The target is the cytotoxic translational repressor of a toxin-antitoxin stability system from Eubacteriales, or possibly one domain of it.

Target sequence: MRFVTTEKFERSFNRLSNQHALAVEKAIRMLTENTKHPSLRVKRVKGTKDIWEASATRSLRITFRFLAPDLIQLRNVGTHEQVFRPPY

Starting nanobody (VHH): QWQLVESGGGLVQAGGSLRLSCTASGFTVSDYPMAWYRQTAGNEREWVAFITDDGEIGYAKSVKGRFTISRDNAKNTVYLQMNSLKPEDTAVYYCATAEVLESGEVEFHWGQGTPVTVSS

Co-folded model of the target and the binder:
Amino acid sequence: MRFVTTEKFERSFNRLSNQHALAVEKAIRMLTENTKHPSLRVKRVKGTKDIWEASATRSLRITFRFLAPDLIQLRNVGTHEQVFRPPY
Amino acid sequence: QWQLVESGGGLVQAGGSLRLSCTASGFTVSDYPMAWYRQTAGNEREWVAFITDDGEIGYAKSVKGRFTISRDNAKNTVYLQMNSLKPEDTAVYYCATAEVLESGEVEFHWGQGTPVTVSS
């Protein structure tokens, strides 16, 4: 599994503390290995056509979507309040 | 039923150009992300380019600056313009998309592929 990022994801990622950035990097690696990894708690965001969320920590969420086979787009990262806003 | 049909592949000299087409039926290409992949013998398919429903575009590092993805919504078709072709671009090229089903599951759709050979 490969990934690409949005500009919003890059900006949000760059605002993270070092500790949070490491947790997010680990979660991204796990996503690329297996999107069904239980600790990621991957689920579709209610009310969206194609947005998914994964948990990097108890409080940090990554939003993403599937662009094509073996390719995901990372869209935003942050707390629940920060990421669960359109366009996600 | 969703279908994707590629065309435009062939034999071309190094440094030459080809334009590939991917025509869709059963869905509207502007409503979903679309991608081009390629596969060389004995290797996994690798993504080459994507275009999203909201117009975001990305390229694999190996083709950036040489390949251009575009979309013609009136023809329900996505294109891959391949310029400055190299022998390493020799592959079968596929278009693909992801369908999100009512169940929430993701189903992937591929075309049949169009072969491209770049001779030195």
């Amino acid at each position: 599994m490969r990934f690409v990022t949005t500009e919003k994801f890059e900006r949000s990622f760059n605002r993270l503390s070092n500790q949070h950035a490491l947790a997010v990097e680990k979660a991204i690696r796990m996503l690329t290995e297996n999107t069904k990894h239980p600790s990621l708690r991957v689920k579709r965001v209610k009310g969206t056509k194609d947005i998914w969320e994964a948990s990097a920590t108890r409080s940090l969420r990554i939003t993403f979507r599937f662009l094509a086979p073996d390719l995901i787009q990372l869209r935003n990262v942050g707390t629940h309040e920060q990421v669960f806003r359109p366009p996600y | 039923q969703w279908q994707l049909v590629e065309s435009g592949g062939g034999l071309v000299q190094a440094g030459g150009s080809l334009r590939l087409s991917c025509t869709a039926s059963g869905f509207t290409v502007s409503d979903y992300p679309m991608a081009w992949y390629r596969q060389t013998a004995g290797n996994e398919r690798e993504w080459v380019a994507f275009i999203t429903d909201d117009g975001e575009i990305g390229y694999a590092k190996s083709v950036k600056g040489r390949f251009t993805i575009s979309r013609d919504n009136a023809k329900n078709t996505v294109y891959l313009q391949m310029n400055s072709l190299k022998p390493e671009d020799t592959a079968v090229y596929y278009c693909a998309t992801a369908e999100v089903l009512e169940s929430g599951e993701v189903e992937f759709h591929w075309g049949q592929g169009t072969p491209v050979t770049v001779s030195s």

Residues are numbered sequentially along each chain. The site centres on the target's nonpolar F66, L67, A68 and P69, flanked by W52 and charged residues such as R44, K49, D50 and R65. All structures and binding outcomes here are computed, not measured.

## Candidate 1

Q: Binder A96 rests on target P69, and G104 grazes target R44 and W52. Is A96->V + G104->D, in CDR3, good or bad for predicted binding?

A: Good, and both substitutions are kept. V96 only brushes target A68 and P69, while D104 forms a salt bridge with target R44, a plausible source of the gain.

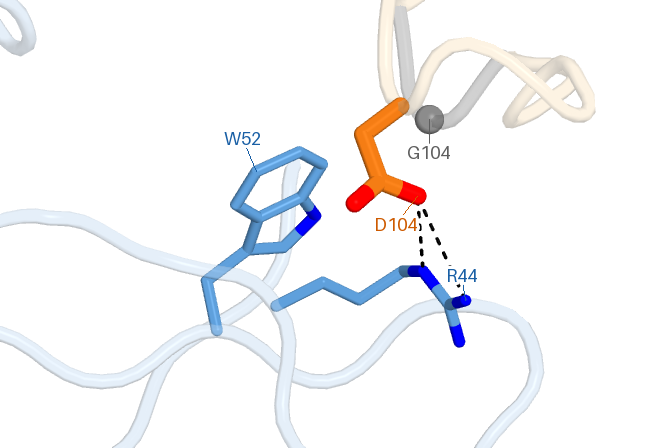
G104->D beside target R44 and W52, with the old side chain gray, the new one orange and target residues blue. Dashes in these pictures mark polar contacts in a single prediction; the text goes by what most predictions agree on, which may be fewer bonds.

## Candidate 2

Q: Binder D53 forms salt bridges with target K49 and R65, and V106 lies against target W52 and F66. Is D53->R + V106->P predicted to bind worse than the best design so far?

A: Yes, worse. R53 pairs with target D50 but sits near the positive R65, and P106 loses target W52. Repulsion and reduced packing may both contribute.

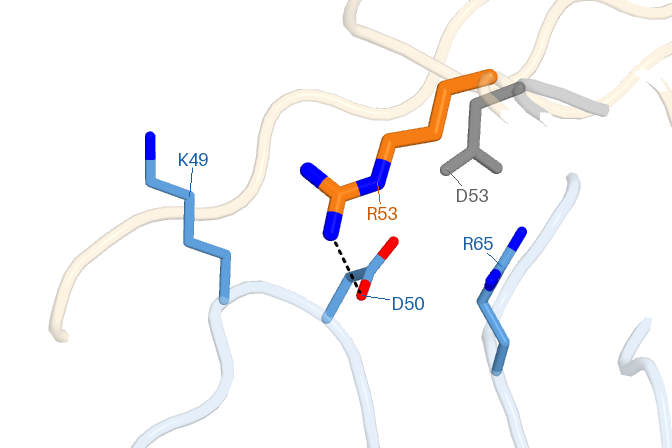
D53->R with target K49, D50 and R65.

## Candidate 3

Q: Binder V96 brushes target A68 and P69, while F108 covers both and target F66. What is the expected effect of V96->R + F108->Q?

A: Binding is expected to fall sharply. The model finds no reliable placement, so contacts cannot explain the result.

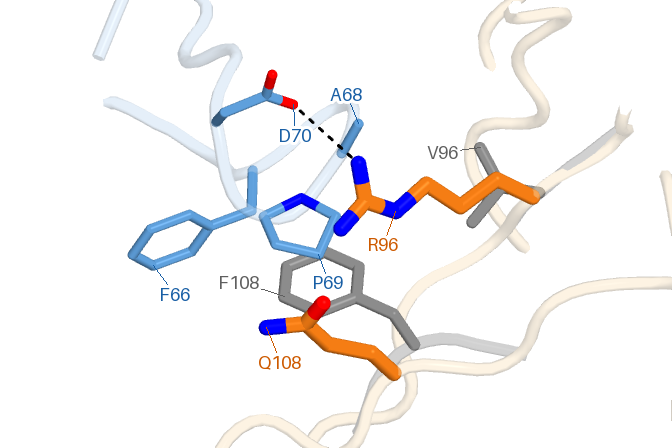
V96->R + F108->Q with target F66, A68, P69 and D70.

## Candidate 4

Q: Binder T52 grazes target R65, L67 and Q73, and F108 covers target F66, A68 and P69. Is T52->V + F108->D good or bad for modelled binding?

A: Very bad. V52 meets target L67, but D108 retains only target P69. A short, charged side chain probably suits this nonpolar patch poorly.

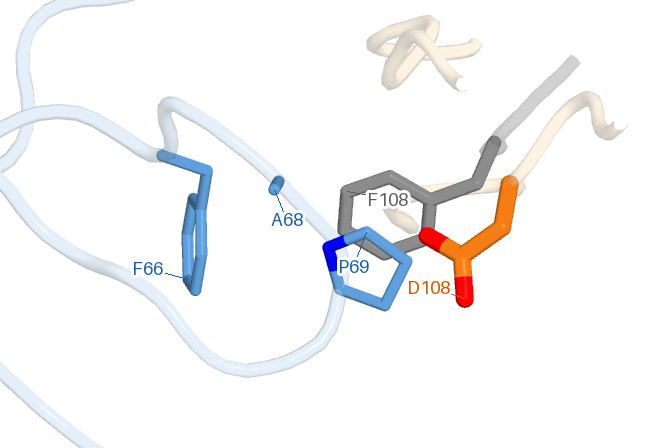
F108->D with target F66, A68 and P69.

## Candidate 5

Q: Binder P33, in CDR1, rests on target L67, and T52 grazes target R65, L67 and Q73. Is P33->Q + T52->V predicted to bind worse than the best design so far?

A: Yes, worse. Q33 adds contact with target R65 and a hydrogen bond to the target's F66 backbone, while V52 matches T52's contacts. These changes do not explain the loss.

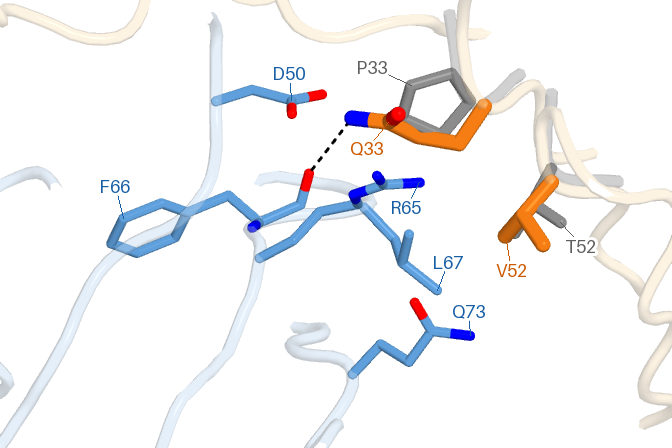
P33->Q + T52->V with target R65, F66, L67 and Q73.

## Candidate 6

Q: Binder D104 pairs with target R44, and V106 lies against target W52 and F66. How is D104->P + V106->L expected to affect binding?

A: It is expected to weaken it greatly. L106 keeps both contacts, but P104 merely skims target W52. The lost salt bridge is a likely cause, and proline may also constrain the loop.

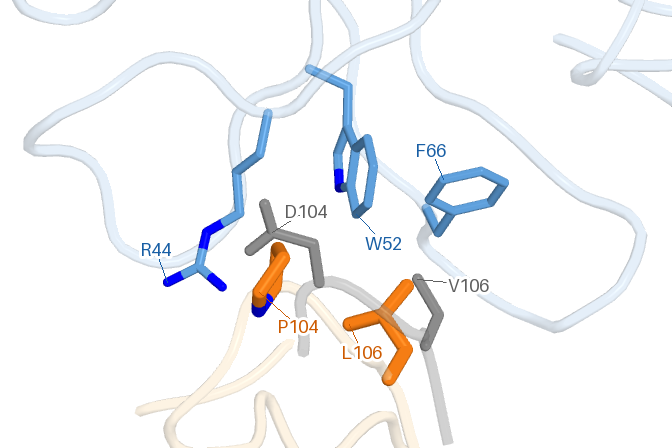
D104->P + V106->L with target R44, W52 and F66.

## Candidate 7

Q: In CDR3, binder V100 touches target D50 and W52, and F108 covers target F66, A68 and P69. Is V100->D + F108->Y good or bad for predicted binding?

A: Bad. Y108 keeps target A68 and P69. D100 gains hydrogen bonds with target R44 and W52, but repulsion from target D50 may outweigh them.

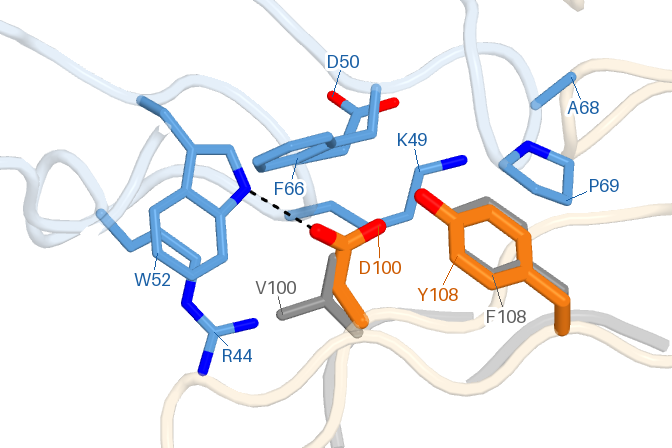
V100->D + F108->Y with target R44, D50, W52, A68 and P69.

## Candidate 8

Q: Binder F50, in CDR2, contacts target V4 and L67, and F108 covers target F66, A68 and P69. Is F50->V + F108->Y predicted to bind worse than the best design so far?

A: No, better, and both substitutions carry forward. V50 sits against target L67 and L71, and Y108 against target A68 and P69. Binder W47 now reaches target R2 and binder T52 settles on target L67, suggesting that the smaller valine lets its neighbours approach.

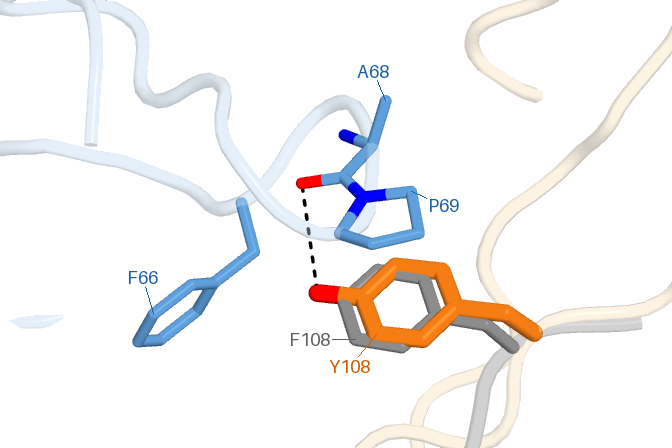
F108->Y with target F66, A68 and P69.

## Candidate 9

Q: Binder V50 touches target L67 and L71, and D104 pairs with target R44. What is the expected effect of V50->T + D104->I?

A: Much weaker binding is expected. The more polar T50 loses target L71, and I104 trades the salt bridge for contact with target W52. Either loss could matter.

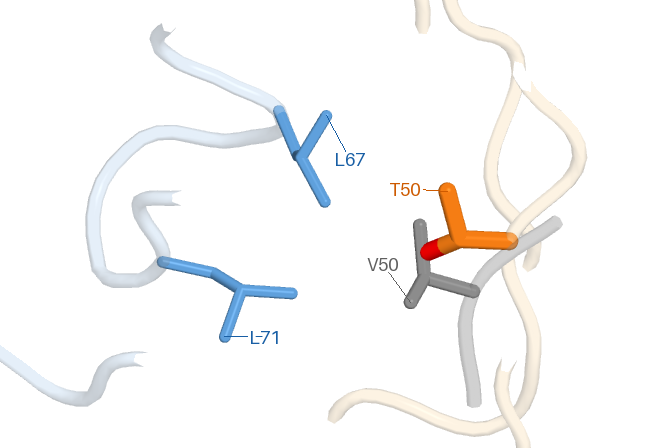
V50->T with target L67 and L71.

## Candidate 10

Q: Binder V96 brushes target A68 and P69, and Y108 lies against both. Is V96->A + Y108->F good or bad for computed binding?

A: Very bad. F108 keeps both contacts, but A96 has no consistent partner, and binder Y37 loses its packing against target D70. Valine may support the surrounding interface, though its effect is not isolated.

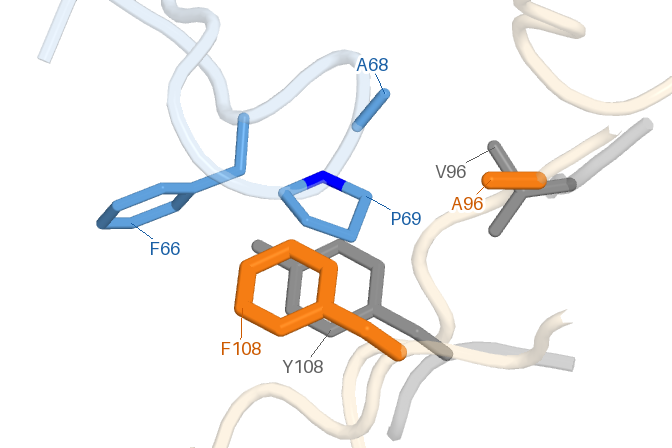
V96->A + Y108->F with target F66, A68 and P69.

## Candidate 11

Q: In CDR1, binder D31 has a backbone hydrogen bond to target K49, and P33 rests on target L67. Is D31->W + P33->T predicted to bind worse than the best design so far?

A: Yes, worse. Both contacts survive, and changes elsewhere are mixed, leaving no clear explanation.

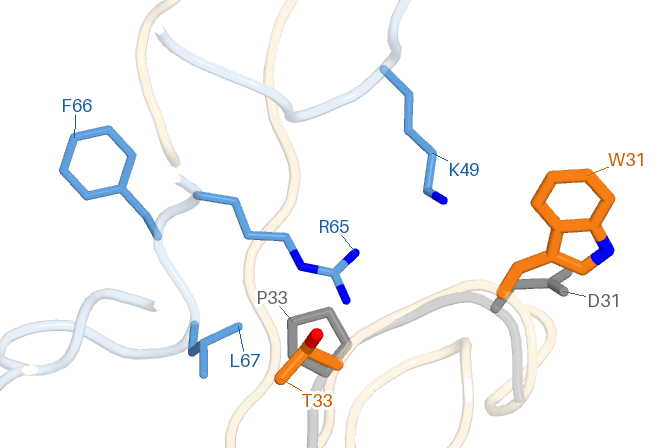
D31->W + P33->T with target K49 and L67.

## Candidate 12

Q: Binder T52 touches target L67, and Y108 covers target A68 and P69. How is T52->W + Y108->V expected to affect binding?

A: A large drop is expected. The new tryptophan spans target R65, L67 and Q73, and V108 keeps both partners. Crowding in CDR2 or thinner coverage without the tyrosine ring could be responsible.

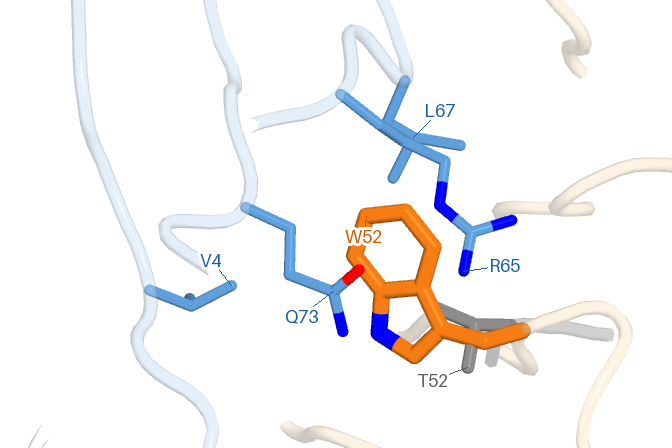
T52->W with target V4, R65, L67 and Q73.

## Candidate 13

Q: Binder D104 pairs with target R44, and Y108 covers target A68 and P69. Is D104->N + Y108->F good or bad for predicted binding?

A: Bad. F108 retains both contacts, while neutral N104 replaces the salt bridge with a hydrogen bond. Charge probably matters here, although the missing tyrosine hydroxyl may also count.

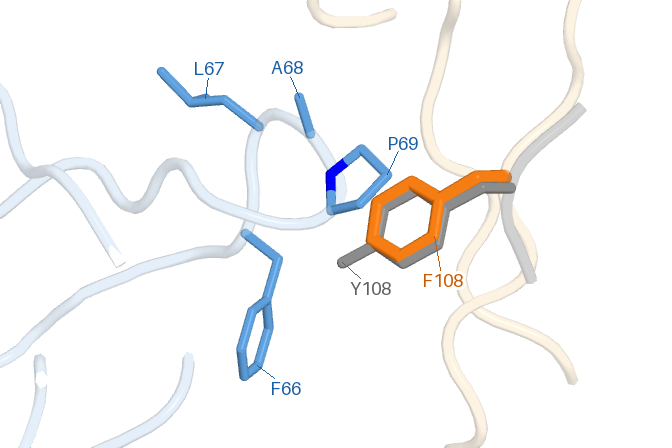
Y108->F with target F66, L67, A68 and P69.

## Candidate 14

Q: In CDR3, binder A98 skims target F66 and L67, and V106 touches target F66. Is A98->F + V106->I predicted to bind worse than the best design so far?

A: Yes, worse. F98 presses against target F66 and L67, and I106 adds target W52, but binder Y108 loses target A68. The extra bulk may displace neighbours.

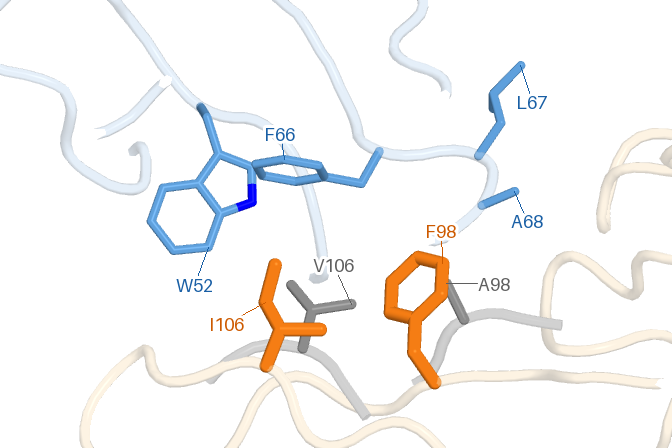
A98->F + V106->I with target W52, F66, L67 and A68.

## Candidate 15

Q: Binder P33 rests on target L67, and V100 on target R44 and D50. What is the expected effect of P33->I + V100->D?

A: Binding is expected to be far weaker, although I33 adds target R65 and D100 forms a salt bridge with target R44. Binder W47, T52 and D54 lose contacts, perhaps because replacing proline shifts that side of the interface.

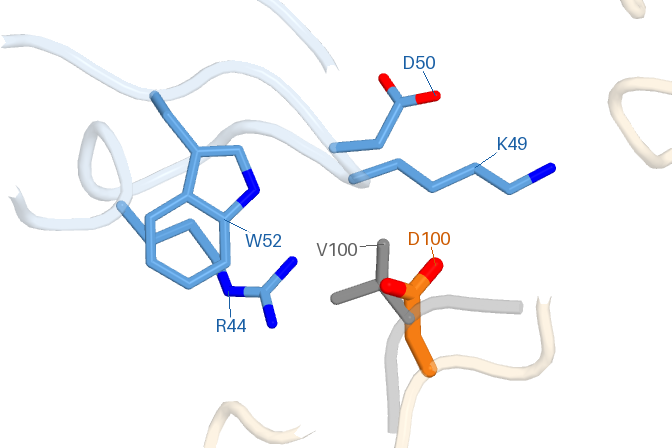
V100->D with target R44, K49, D50 and W52.

## Candidate 16

Q: Binder D54, in CDR2, forms salt bridges with target R65 and R75, and V100 touches target R44 and D50. Is D54->W + V100->Y good or bad for modelled binding?

A: Good, and both are kept. W54 lies on target P87. Y100 spreads over target K49, D50 and W52 and hydrogen-bonds to the target's F66 backbone. Together, the aromatic side chains seem to outweigh the lost salt bridges.

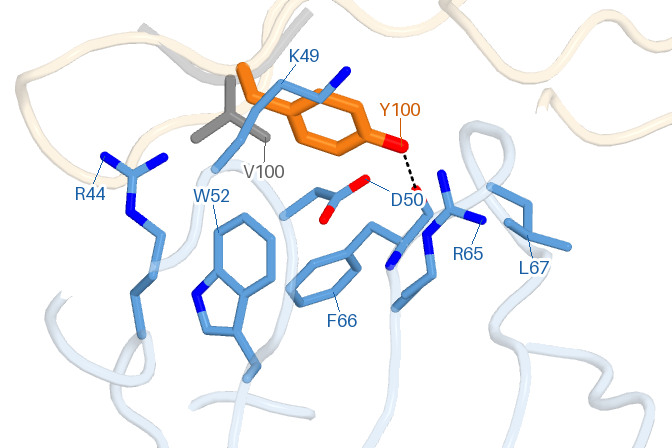
V100->Y with target R44, K49, D50, W52 and F66.

## The final design

Candidate 16 is the best overall: QWQLVESGGGLVQAGGSLRLSCTASGFTVSDYPMAWYRQTAGNEREWVAVITDWGEIGYAKSVKGRFTISRDNAKNTVYLQMNSLKPEDTAVYYCVTAEYLESDEVEYHWGQGTPVTVSS

It carries F50->V + D54->W + A96->V + V100->Y + G104->D + F108->Y. Its interface is modelled with confidence, and it is predicted to bind far better than the start.

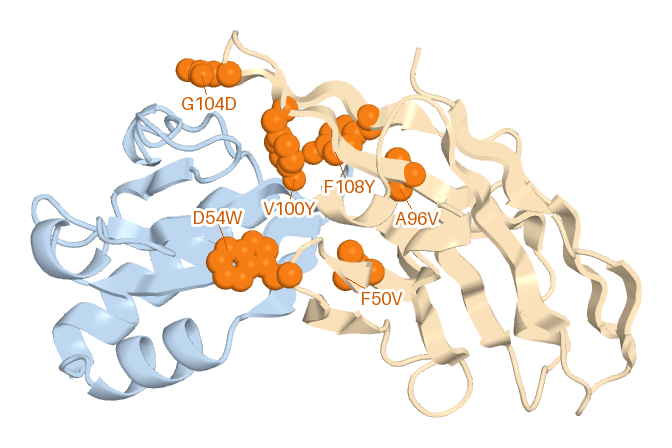
The final complex, with the target pale blue, the binder pale orange and side chains that differ from the start as orange spheres.

## What the target wants

Because substitutions come in pairs, preferences at single positions are inferences. At the nonpolar centre, the predictions favor compact binder residues P33 and V50 against target L67, and binder V96 and aromatic Y108 around target P69, supported by framework Y37, W47 and W110.

At the rim, they favor a negative charge at binder position 104 facing target R44, and binder D53 facing target R65. Large aromatics appear welcome at binder positions 54 and 100, with tyrosine at 100 supplying both packing and a hydrogen bond.

The predictions disfavor binders that replace P33, remove the charge at 104, put arginine at 53 or aspartate at 100, add large rings at 52 or 98, or give up the ring at 108.